# Tuning a helical minibinder against an Actinomycetes CHAP domain

The starting design was an 81-residue minibinder with three helices, set against a CHAP domain-containing protein from Actinomycetes. Every structure and binding effect here was predicted by computer, and none was measured.

Target sequence: MQVASPGDGTAQGAIEWFQARIGDTSYQGLCEKAVENAWGTTGVWPSAIAHWKGAVRAGKAHTDGSTPPKGAFVYWDISRYGHVGIADGKGGFYATSVNGAIGHANSLSYFDNYLGWSDPQVPAS

Starting binder: MSEREFVRLAAELADAAVAEGVRIFRRRGLFGLPPATIRRIFRPIFLRQLRRLQRRNPGTIFTPDKIDQMFRIAHHELLQQ

Co-folded model of the target and the binder:
């Protein structure tokens, strides 16, 4: 088993990226940047809603009510630009704007208007 | 900057920058250029609108990360025209 590190391109690395930043307020408004950085990428999508639409076009979106696997992107339609986080694999997630900062929530219902989840690879724009 | 404030400012900035960008790009016939070239020409237009937004919001801190994300949003919207 390889030891994961934050942003190393693995699901565990993505989780650890967020865990290291719990309470960080500097990502407010930058939810898409955070999830991309957690996966070791940057600058692919301009927003969470654009990322969701890209995942739908690529056939990577899941709206069937299934539990997102660890590291998957999870999405909500709660602002003009949407919202996105990283699934913990146990029905919860990490994201920005959890009590005003990067945080963890135990349920996808923490935010309204859940859209679904997508496979954990950031699709090409 | 809270998420709500970011969304408000990003939307205001994108709307202003895209409106000016569309006017210039249509007048000069520039929409046929490659996306990277459109981005390069659009950036000074965006920065002009950012400076105006900053003057209207003198107590607001625009960090480099926030500005970059606002630019990505505005550029994306310009390309959808």
């Amino acid at each position: 088993m390889q030891v994961a590190s934050p942003g190393d391109g693995t699901a565990q690395g993505a989780i650890e990226w967020f865990q290291a930043r719990i309470g960080d307020t500097s990502y407010q408004g930058l939810c898409e940047k955070a999830v991309e950085n957690a996966w070791g990428t940057t600058g692919v999508w301009p927003s969470a809603i654009a990322h969701w639409k890209g995942a739908v076009r690529a056939g990577k979106a899941h709206t069937d009510g299934s539990t997102p696997p660890k590291g998957a992107f999870v999405y909500w339609d709660i602002s003009r630009y949407g919202h996105v986080g990283i699934a913990d694999g146990k029905g919860g997630f990490y994201a920005t704007s959890v009590n005003g900062a990067i945080g963890h929530a135990n349920s996808l219902s923490y935010f309204d208007n859940y859209l679904g989840w997508s496979d954990p690879q950031v699709p090409a724009s | 900057m809270s998420e709500r404030e970011f969304v408000r400012l990003a939307a205001e900035l994108a709307d202003a920058a895209v409106a000016e960008g569309v006017r210039i790009f249509r007048r000069r016939g520039l929409f046929g250029l490659p996306p990277a070239t459109i981005r390069r020409i659009f950036r000074p237009i965006f920065l002009r609108q950012l400076r105006r937004l900053q003057r209207r919001n003198p107590g607001t801190i625009f960090t480099p990360d926030k500005i970059d994300q606002m630019f990505r949003i505005a550029h994306h919207e310009l390309l959808q025209q």

The binder sat on the target through helices 1 and 3. From helix 1, Glu3 hydrogen-bonded to the target's Ser97, Phe6 covered its Gly29 and Leu30, and Val7 and Ala11 lay along the loop carrying Arg80 and Tyr81. From helix 3, Lys66 and Gln69 flanked the target's Leu30, Arg72 and His76 leaned on its Pro46, and Ile73 met its Tyr81. Salt bridges tied the binder's Asp15 and Glu77 to the target's Arg80, and the binder's Asp65 to the target's Lys33.

Each candidate carried one mutation in the binder and was compared with the working design, meaning the best one so far.

## 1. Ala10 to Ile

Ala10, in helix 1, only grazed the target's Tyr81. Within the binder, the change to Ile decreased predicted affinity, so the starting design stayed.

Ile10 did rest against Tyr81, and the binder's Val7 reached the target's Ser79. However, the backbone hydrogen bond from Ala11 to Tyr81 disappeared, as did the binder's Arg72 packing against the target's Pro46. The branched side chain probably gained its contact by nudging its neighbors out of place.

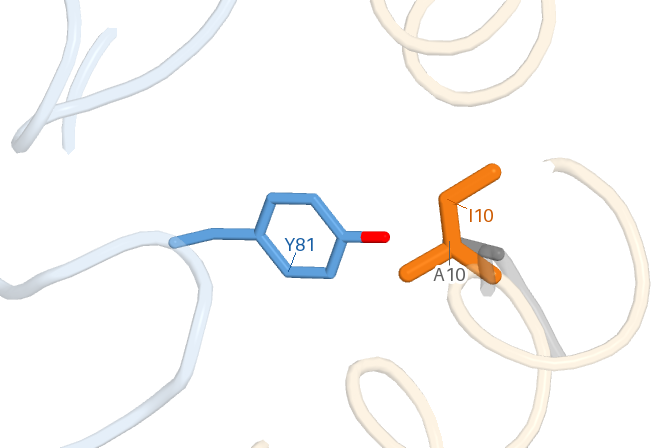
Ala10 to Ile beside Tyr81, with the old side chain in gray, the new one in orange and the target in blue. Only one of the repeated predictions is pictured each time, with dashes for its possible hydrogen bonds; the description keeps to bonds found in a majority of the models.

## 2. Ala11 to Asp

Ala11, also in helix 1, lay against the target's Arg80 and hydrogen-bonded through its backbone to Tyr81. With the working design as the baseline, Asp lowered predicted affinity sharply and was dropped.

The candidate could not be placed reliably on the target. An acid beside an arginine can form a salt bridge, but this spot may have been too tight for a carboxylate.

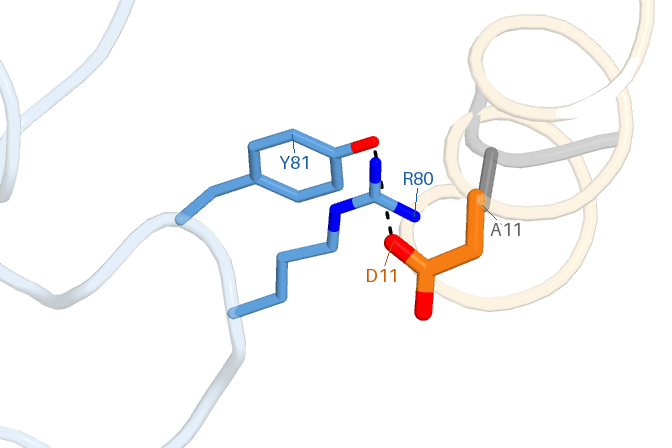
Ala11 to Asp, with the target's Arg80 and Tyr81.

## 3. Lys66 to Tyr

Lys66, in helix 3, hydrogen-bonded to the backbone of the target's Gln28 and touched Leu30. Following the mutation to Tyr, predicted binding was enhanced, and this became the working design.

Tyr66 kept both interactions. Elsewhere, the binder's Glu3 settled against Gly29, its Asp65 against Lys33, and its Gln69 gained a hydrogen bond to the target's Trp45 backbone. A rigid ring likely suited the leucine better than a flexible, charged chain, while still offering a hydroxyl for hydrogen bonding.

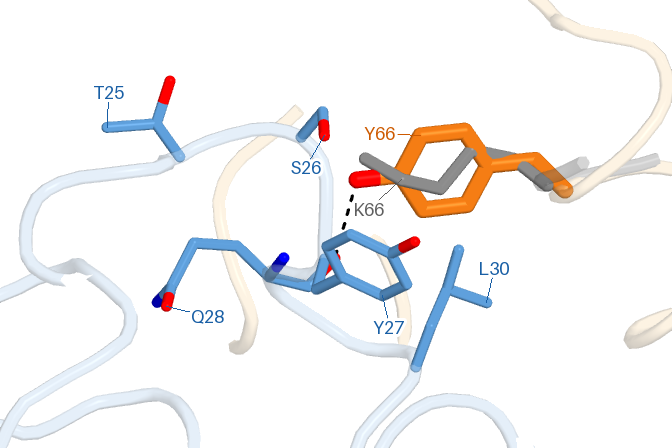
Lys66 to Tyr among the target's Thr25, Ser26, Tyr27, Gln28 and Leu30.

## 4. Gln69 to Lys

Gln69, in helix 3, touched the target's Leu30 and hydrogen-bonded to the backbone of Trp45 and Pro46. The change to Lys greatly decreased the binder's predicted affinity and was discarded.

No dependable bound arrangement emerged. Lysine is longer than glutamine and lacks its amide, and it may also have put a positive charge too near the target's Lys33.

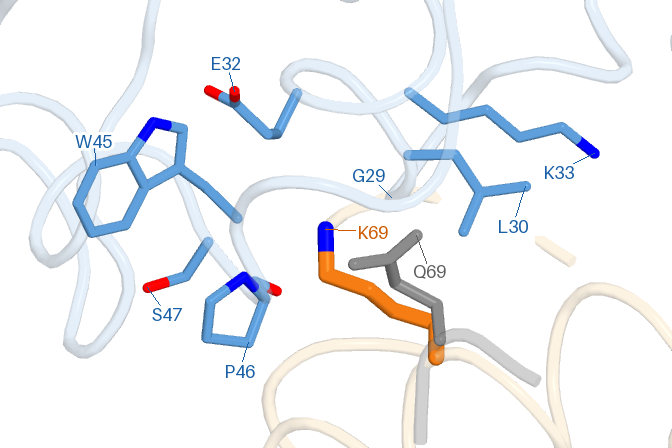
Gln69 to Lys, with target residues including Leu30, Lys33, Trp45 and Pro46.

## 5. Ala11 to Asp, with Tyr66 present

This mutation came up again on the Tyr66 background, where Ala11 still contacted the target's Arg80 and Tyr81. Against that baseline, Asp lowered predicted affinity by a wide margin, leaving the working design unchanged.

This time there was a structure to inspect. Asp11 formed a salt bridge with Arg80 and a hydrogen bond with Tyr81, while the binder's Gln69 lost its bond to Trp45. Those attractive local contacts apparently did not repay the cost of fitting a larger group here and stripping it of water.

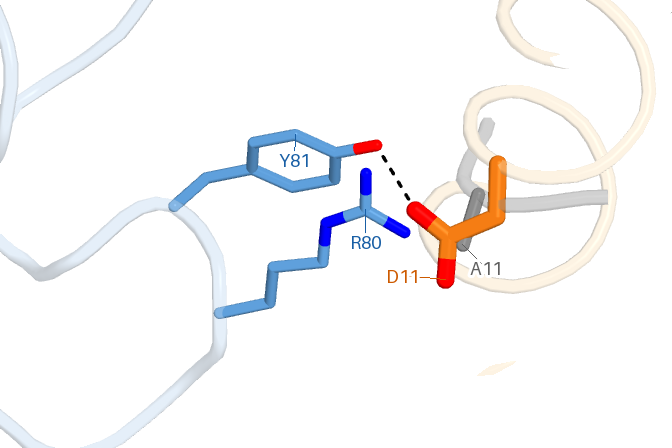
Ala11 to Asp in the Tyr66 background, with the target's Arg80 and Tyr81.

## 6. Pro44 to Arg

The binder's Pro44 sat in helix 2 and had no lasting contact with the target. After the mutation to Arg, predicted binding was enhanced, and Arg44 was carried forward alongside Tyr66.

Arg44 stayed clear of the target too, and the binder's Gln69 lost its hydrogen bond to Trp45, so the contacts did not explain the gain. Proline cannot donate a backbone hydrogen bond, and replacing it may have steadied the helix.

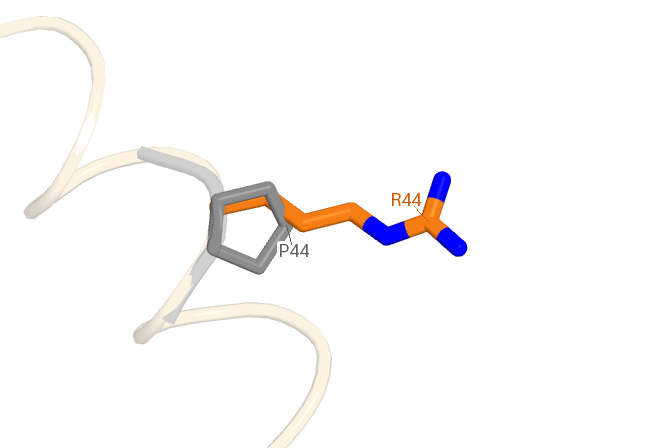
Pro44 to Arg, with no target residue near enough to be drawn.

## 7. Ala11 to Ile

This candidate put a branched hydrophobic residue where Ala11 met the target's Arg80 and Tyr81. The change strongly decreased the binder's predicted affinity and was not kept.

Ile11 touched both residues, but the backbone hydrogen bond to Tyr81 was gone, along with the salt bridges from the binder's Asp15 and Glu77 to Arg80. The extra bulk seemed to displace the arginine from its partners, which suggested a problem of size even without charge.

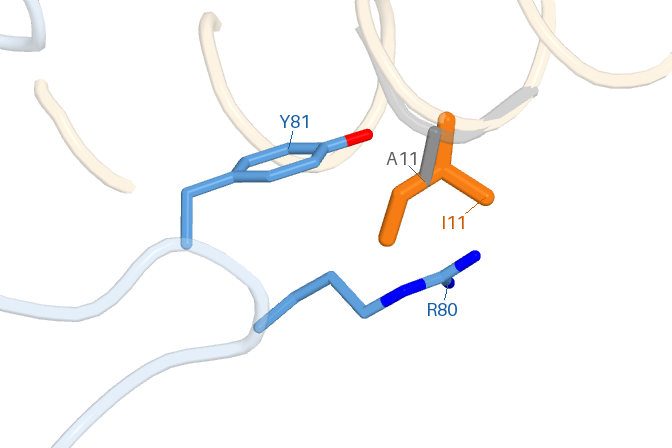
Ala11 to Ile, with the target's Arg80 and Tyr81.

## 8. Gln69 to Asn

At this stage, Gln69 touched the target's Leu30 and hydrogen-bonded to the Pro46 backbone. Relative to the working design, Asn raised predicted affinity, so it joined Tyr66 and Arg44.

Asn69 preserved both interactions, although the binder's Arg72 lost its hydrogen bond to the target's Gly43. With one methylene fewer, asparagine may have done the same job with less crowding and less flexibility to give up on binding.

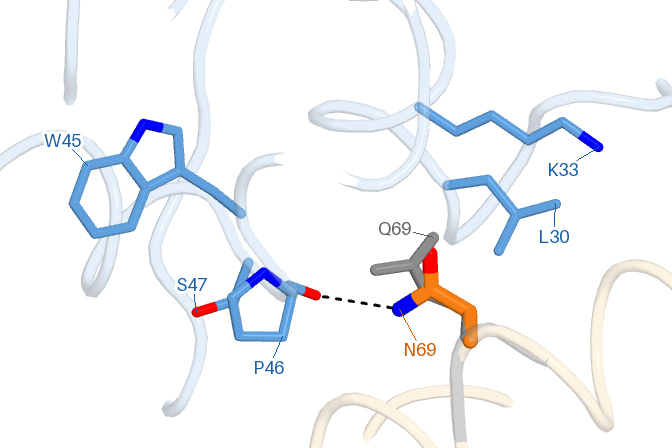
Gln69 to Asn among the target's Leu30, Lys33, Trp45, Pro46 and Ser47.

## 9. Ala11 to Tyr

Here an aromatic ring replaced the methyl group of Ala11, next to the target's Arg80 and Tyr81. Following the mutation, predicted binding was greatly reduced, and Ala11 stayed.

Tyr11 lay against both residues and hydrogen-bonded to the Arg80 backbone, but the bond to Tyr81 was lost. Farther along helix 1, Glu3 let go of the target's Gly29 and Ser97, and Phe6 left Gly29. The ring probably acted as a wedge, lifting the start of the helix.

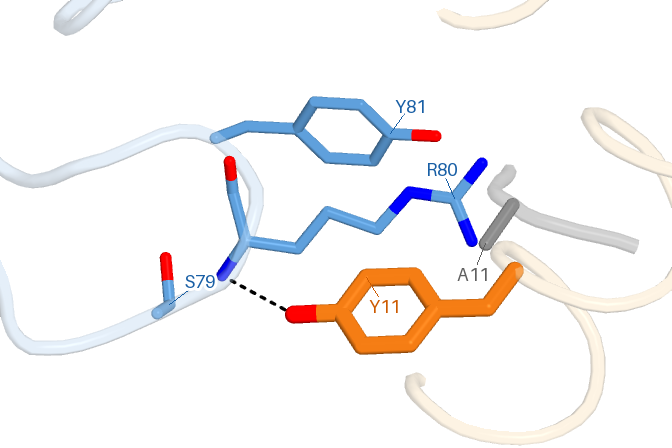
Ala11 to Tyr, with the target's Ser79, Arg80 and Tyr81.

## 10. Phe6 to Trp

Phe6, in helix 1, covered the target's Gly29 and Leu30. The change to Trp decreased the binder's predicted affinity considerably and was dropped.

Trp6 retained Gly29 but lost Leu30. Glycine leaves a flat patch of backbone for a ring to lie on, and the larger indole presumably could not use that patch and meet the leucine as well.

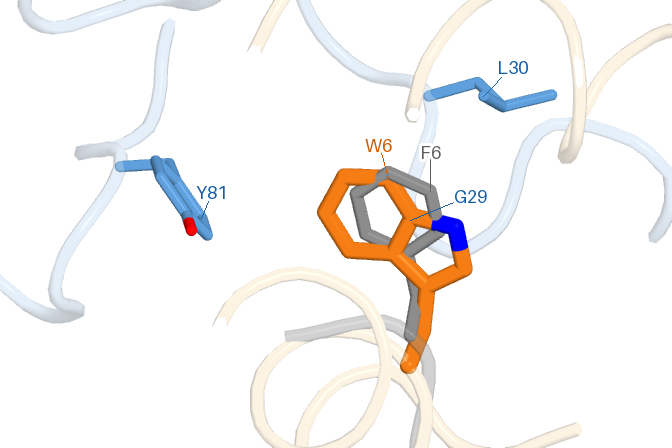
Phe6 to Trp, with the target's Gly29, Leu30 and Tyr81.

## 11. Met1 to Lys

Met1, in the loop at the binder's N-terminus, just brushed the target's Gln28. Compared with the working design, Lys lowered predicted affinity steeply, so Met1 remained.

Lys1 found no stable partner on the target. The binder's Glu3 slipped off Gly29, and its Phe6 off Leu30. A positive charge at the start of a helix opposes the helix dipole and may have unsettled this end, though that only partly accounts for so large a drop.

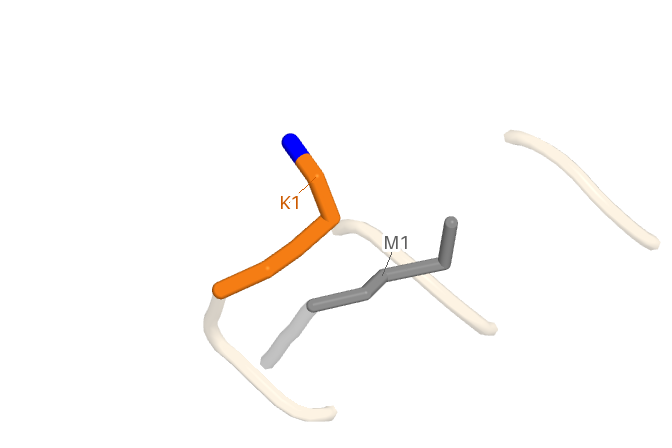
Met1 to Lys, with the old binder laid onto the new pose and no target residue close enough to be drawn.

## 12. Val7 to Met

Val7, in helix 1, rested against the target's Tyr81. With Met in its place, predicted binding was much reduced, and the candidate was set aside.

Met7 still touched Tyr81, but the binder's Ala10 no longer did, and Ala11 lost its backbone hydrogen bond to it. The longer side chain likely pushed the tyrosine away from the next turn of the helix.

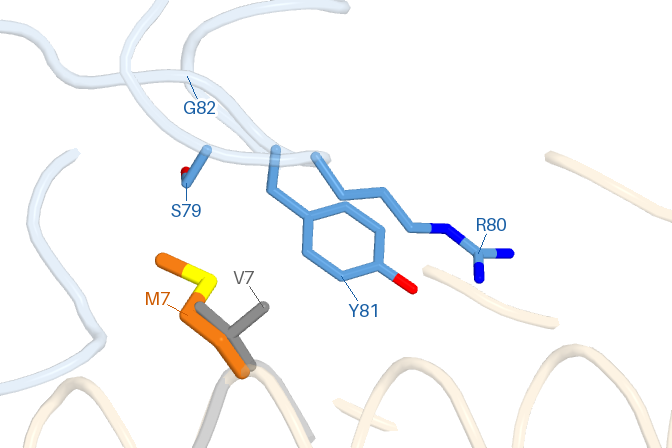
Val7 to Met, with the target's Ser79, Arg80, Tyr81 and Gly82.

## 13. Phe6 to Asn

This mutation swapped the Phe6 ring over the target's Gly29 and Leu30 for a small amide. It decreased the binder's predicted affinity drastically, and Phe6 was retained.

The candidate's position on the target was too uncertain to read contacts from. Asparagine probably offered too little nonpolar surface for this patch. Taken with Trp, that pointed to a site needing both hydrophobicity and a particular size.

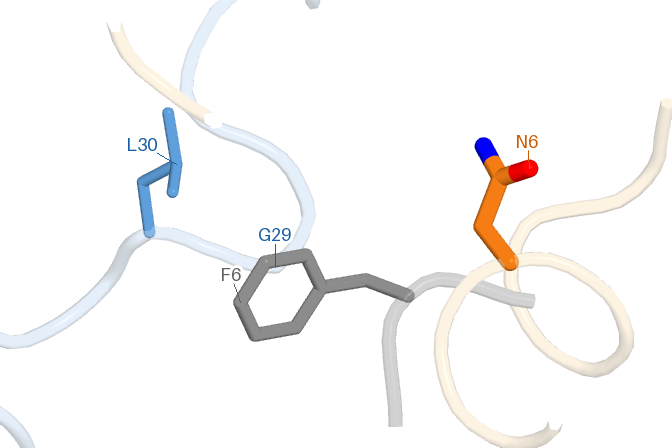
Phe6 to Asn near the target's Gly29 and Leu30, with the variant laid onto the earlier design's pose.

## 14. Ile41 to Leu

Ile41, in helix 2, made no persistent contact with the target. The mutation to Leu kept predicted affinity roughly at baseline, so the working design held on to Ile41.

Leu41 did not engage the target either. Exchanging similar hydrophobic residues away from the interface presumably changed little.

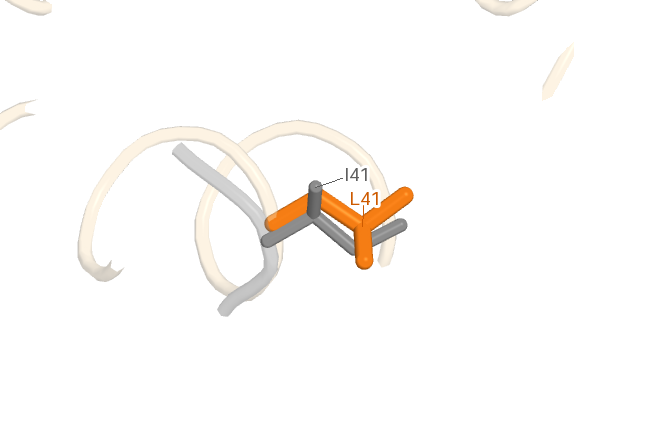
Ile41 to Leu, with no target residue within drawing range.

## 15. Ala11 to Glu

Glu brought a longer acidic side chain to the spot where Ala11 contacted the target's Arg80 and Tyr81. Following this mutation, predicted binding was heavily reduced, and it was not adopted.

Glu11 touched both residues and kept the backbone hydrogen bond, but formed no salt bridge with Arg80. The contacts alone did not explain the loss. Squeezing in a larger, charged group without a partner was a plausible cause.

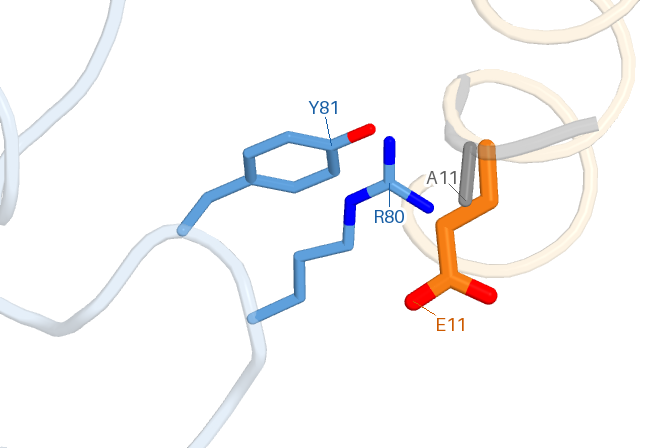
Ala11 to Glu, with the target's Arg80 and Tyr81.

## 16. Ala11 to Met

This candidate placed a flexible, uncharged chain at Ala11, again facing the target's Arg80 and Tyr81. The change greatly decreased the binder's predicted affinity, and the working design stood.

Met11 leaned on both residues but lost the backbone hydrogen bond to Tyr81. Acidic, branched, aromatic and flexible replacements had all fared badly here. Each was larger than alanine, making lack of room the simplest explanation.

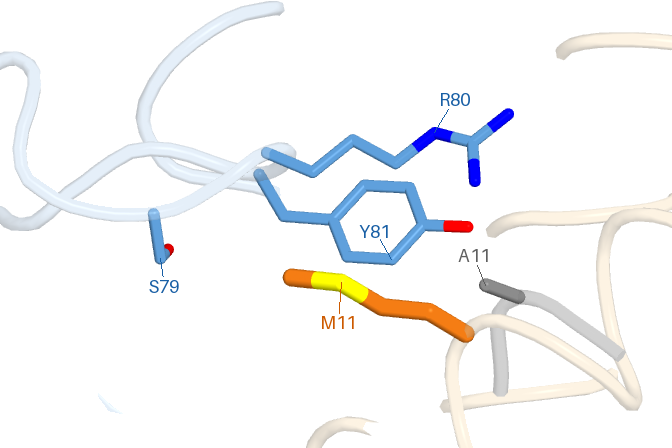
Ala11 to Met, with the target's Ser79, Arg80 and Tyr81.

## 17. Asn69 to Tyr

Asn69, in helix 3, touched the target's Leu30 and hydrogen-bonded to the Pro46 backbone. Against the working design, Tyr lowered predicted affinity substantially, so Asn69 stayed.

Tyr69 contacted both Leu30 and Pro46 but gave up the hydrogen bond. Together with the Lys and Gln results, this suggested that a compact amide mattered more here than added surface.

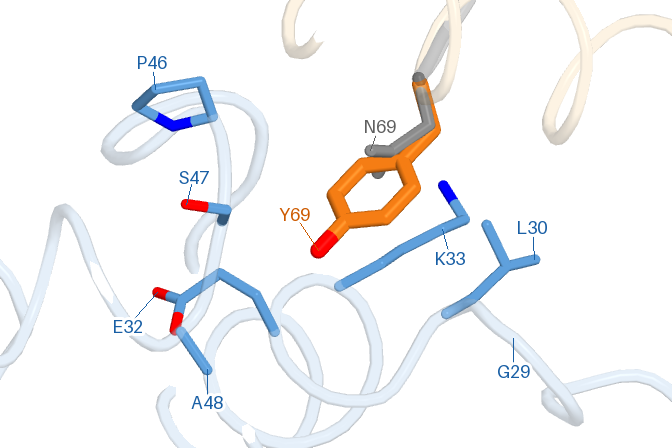
Asn69 to Tyr, with target residues including Leu30, Lys33, Pro46 and Ser47.

## The resulting design

The best design overall was candidate 8, combining Pro44 to Arg, Lys66 to Tyr and Gln69 to Asn. It was predicted to bind far better than the start, and its interface was modelled with confidence.

Final binder: MSEREFVRLAAELADAAVAEGVRIFRRRGLFGLPPATIRRIFRRIFLRQLRRLQRRNPGTIFTPDYIDNMFRIAHHELLQQ

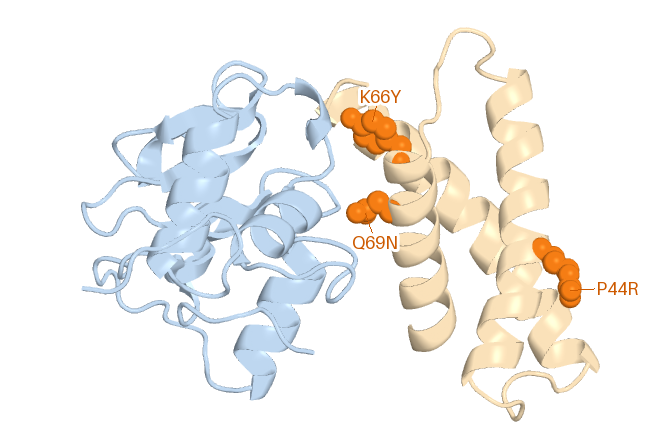
The final complex, with the target in pale blue, the binder in pale orange and the side chains that differ from the start as orange spheres.

## What this target wants from a binder

Along the target's Arg80 and Tyr81 loop, the predictions favored small binder side chains: Val7, Ala10 and especially Ala11, whose backbone hydrogen-bonded to Tyr81. The acids pairing with Arg80 sat at Asp15 and Glu77, whereas an acid at position 11 fared badly.

Around the target's Gly29 and Leu30, they favored Phe6 and Tyr66, the latter also bonding to the Gln28 backbone. Between Leu30 and Pro46, they favored the short amide of Asn69. The binder's Glu3, Asp65, Arg72, Ile73 and His76 completed the interface but were never varied. Away from the target, Arg was preferred to Pro at position 44.

The predictions argued against extra bulk at binder positions 7, 10 and 11, Trp or Asn at 6, Lys or Tyr at 69, and Lys at 1. Above all, they favored preserving a close fit and its hydrogen bonds over adding contact with a bigger side chain.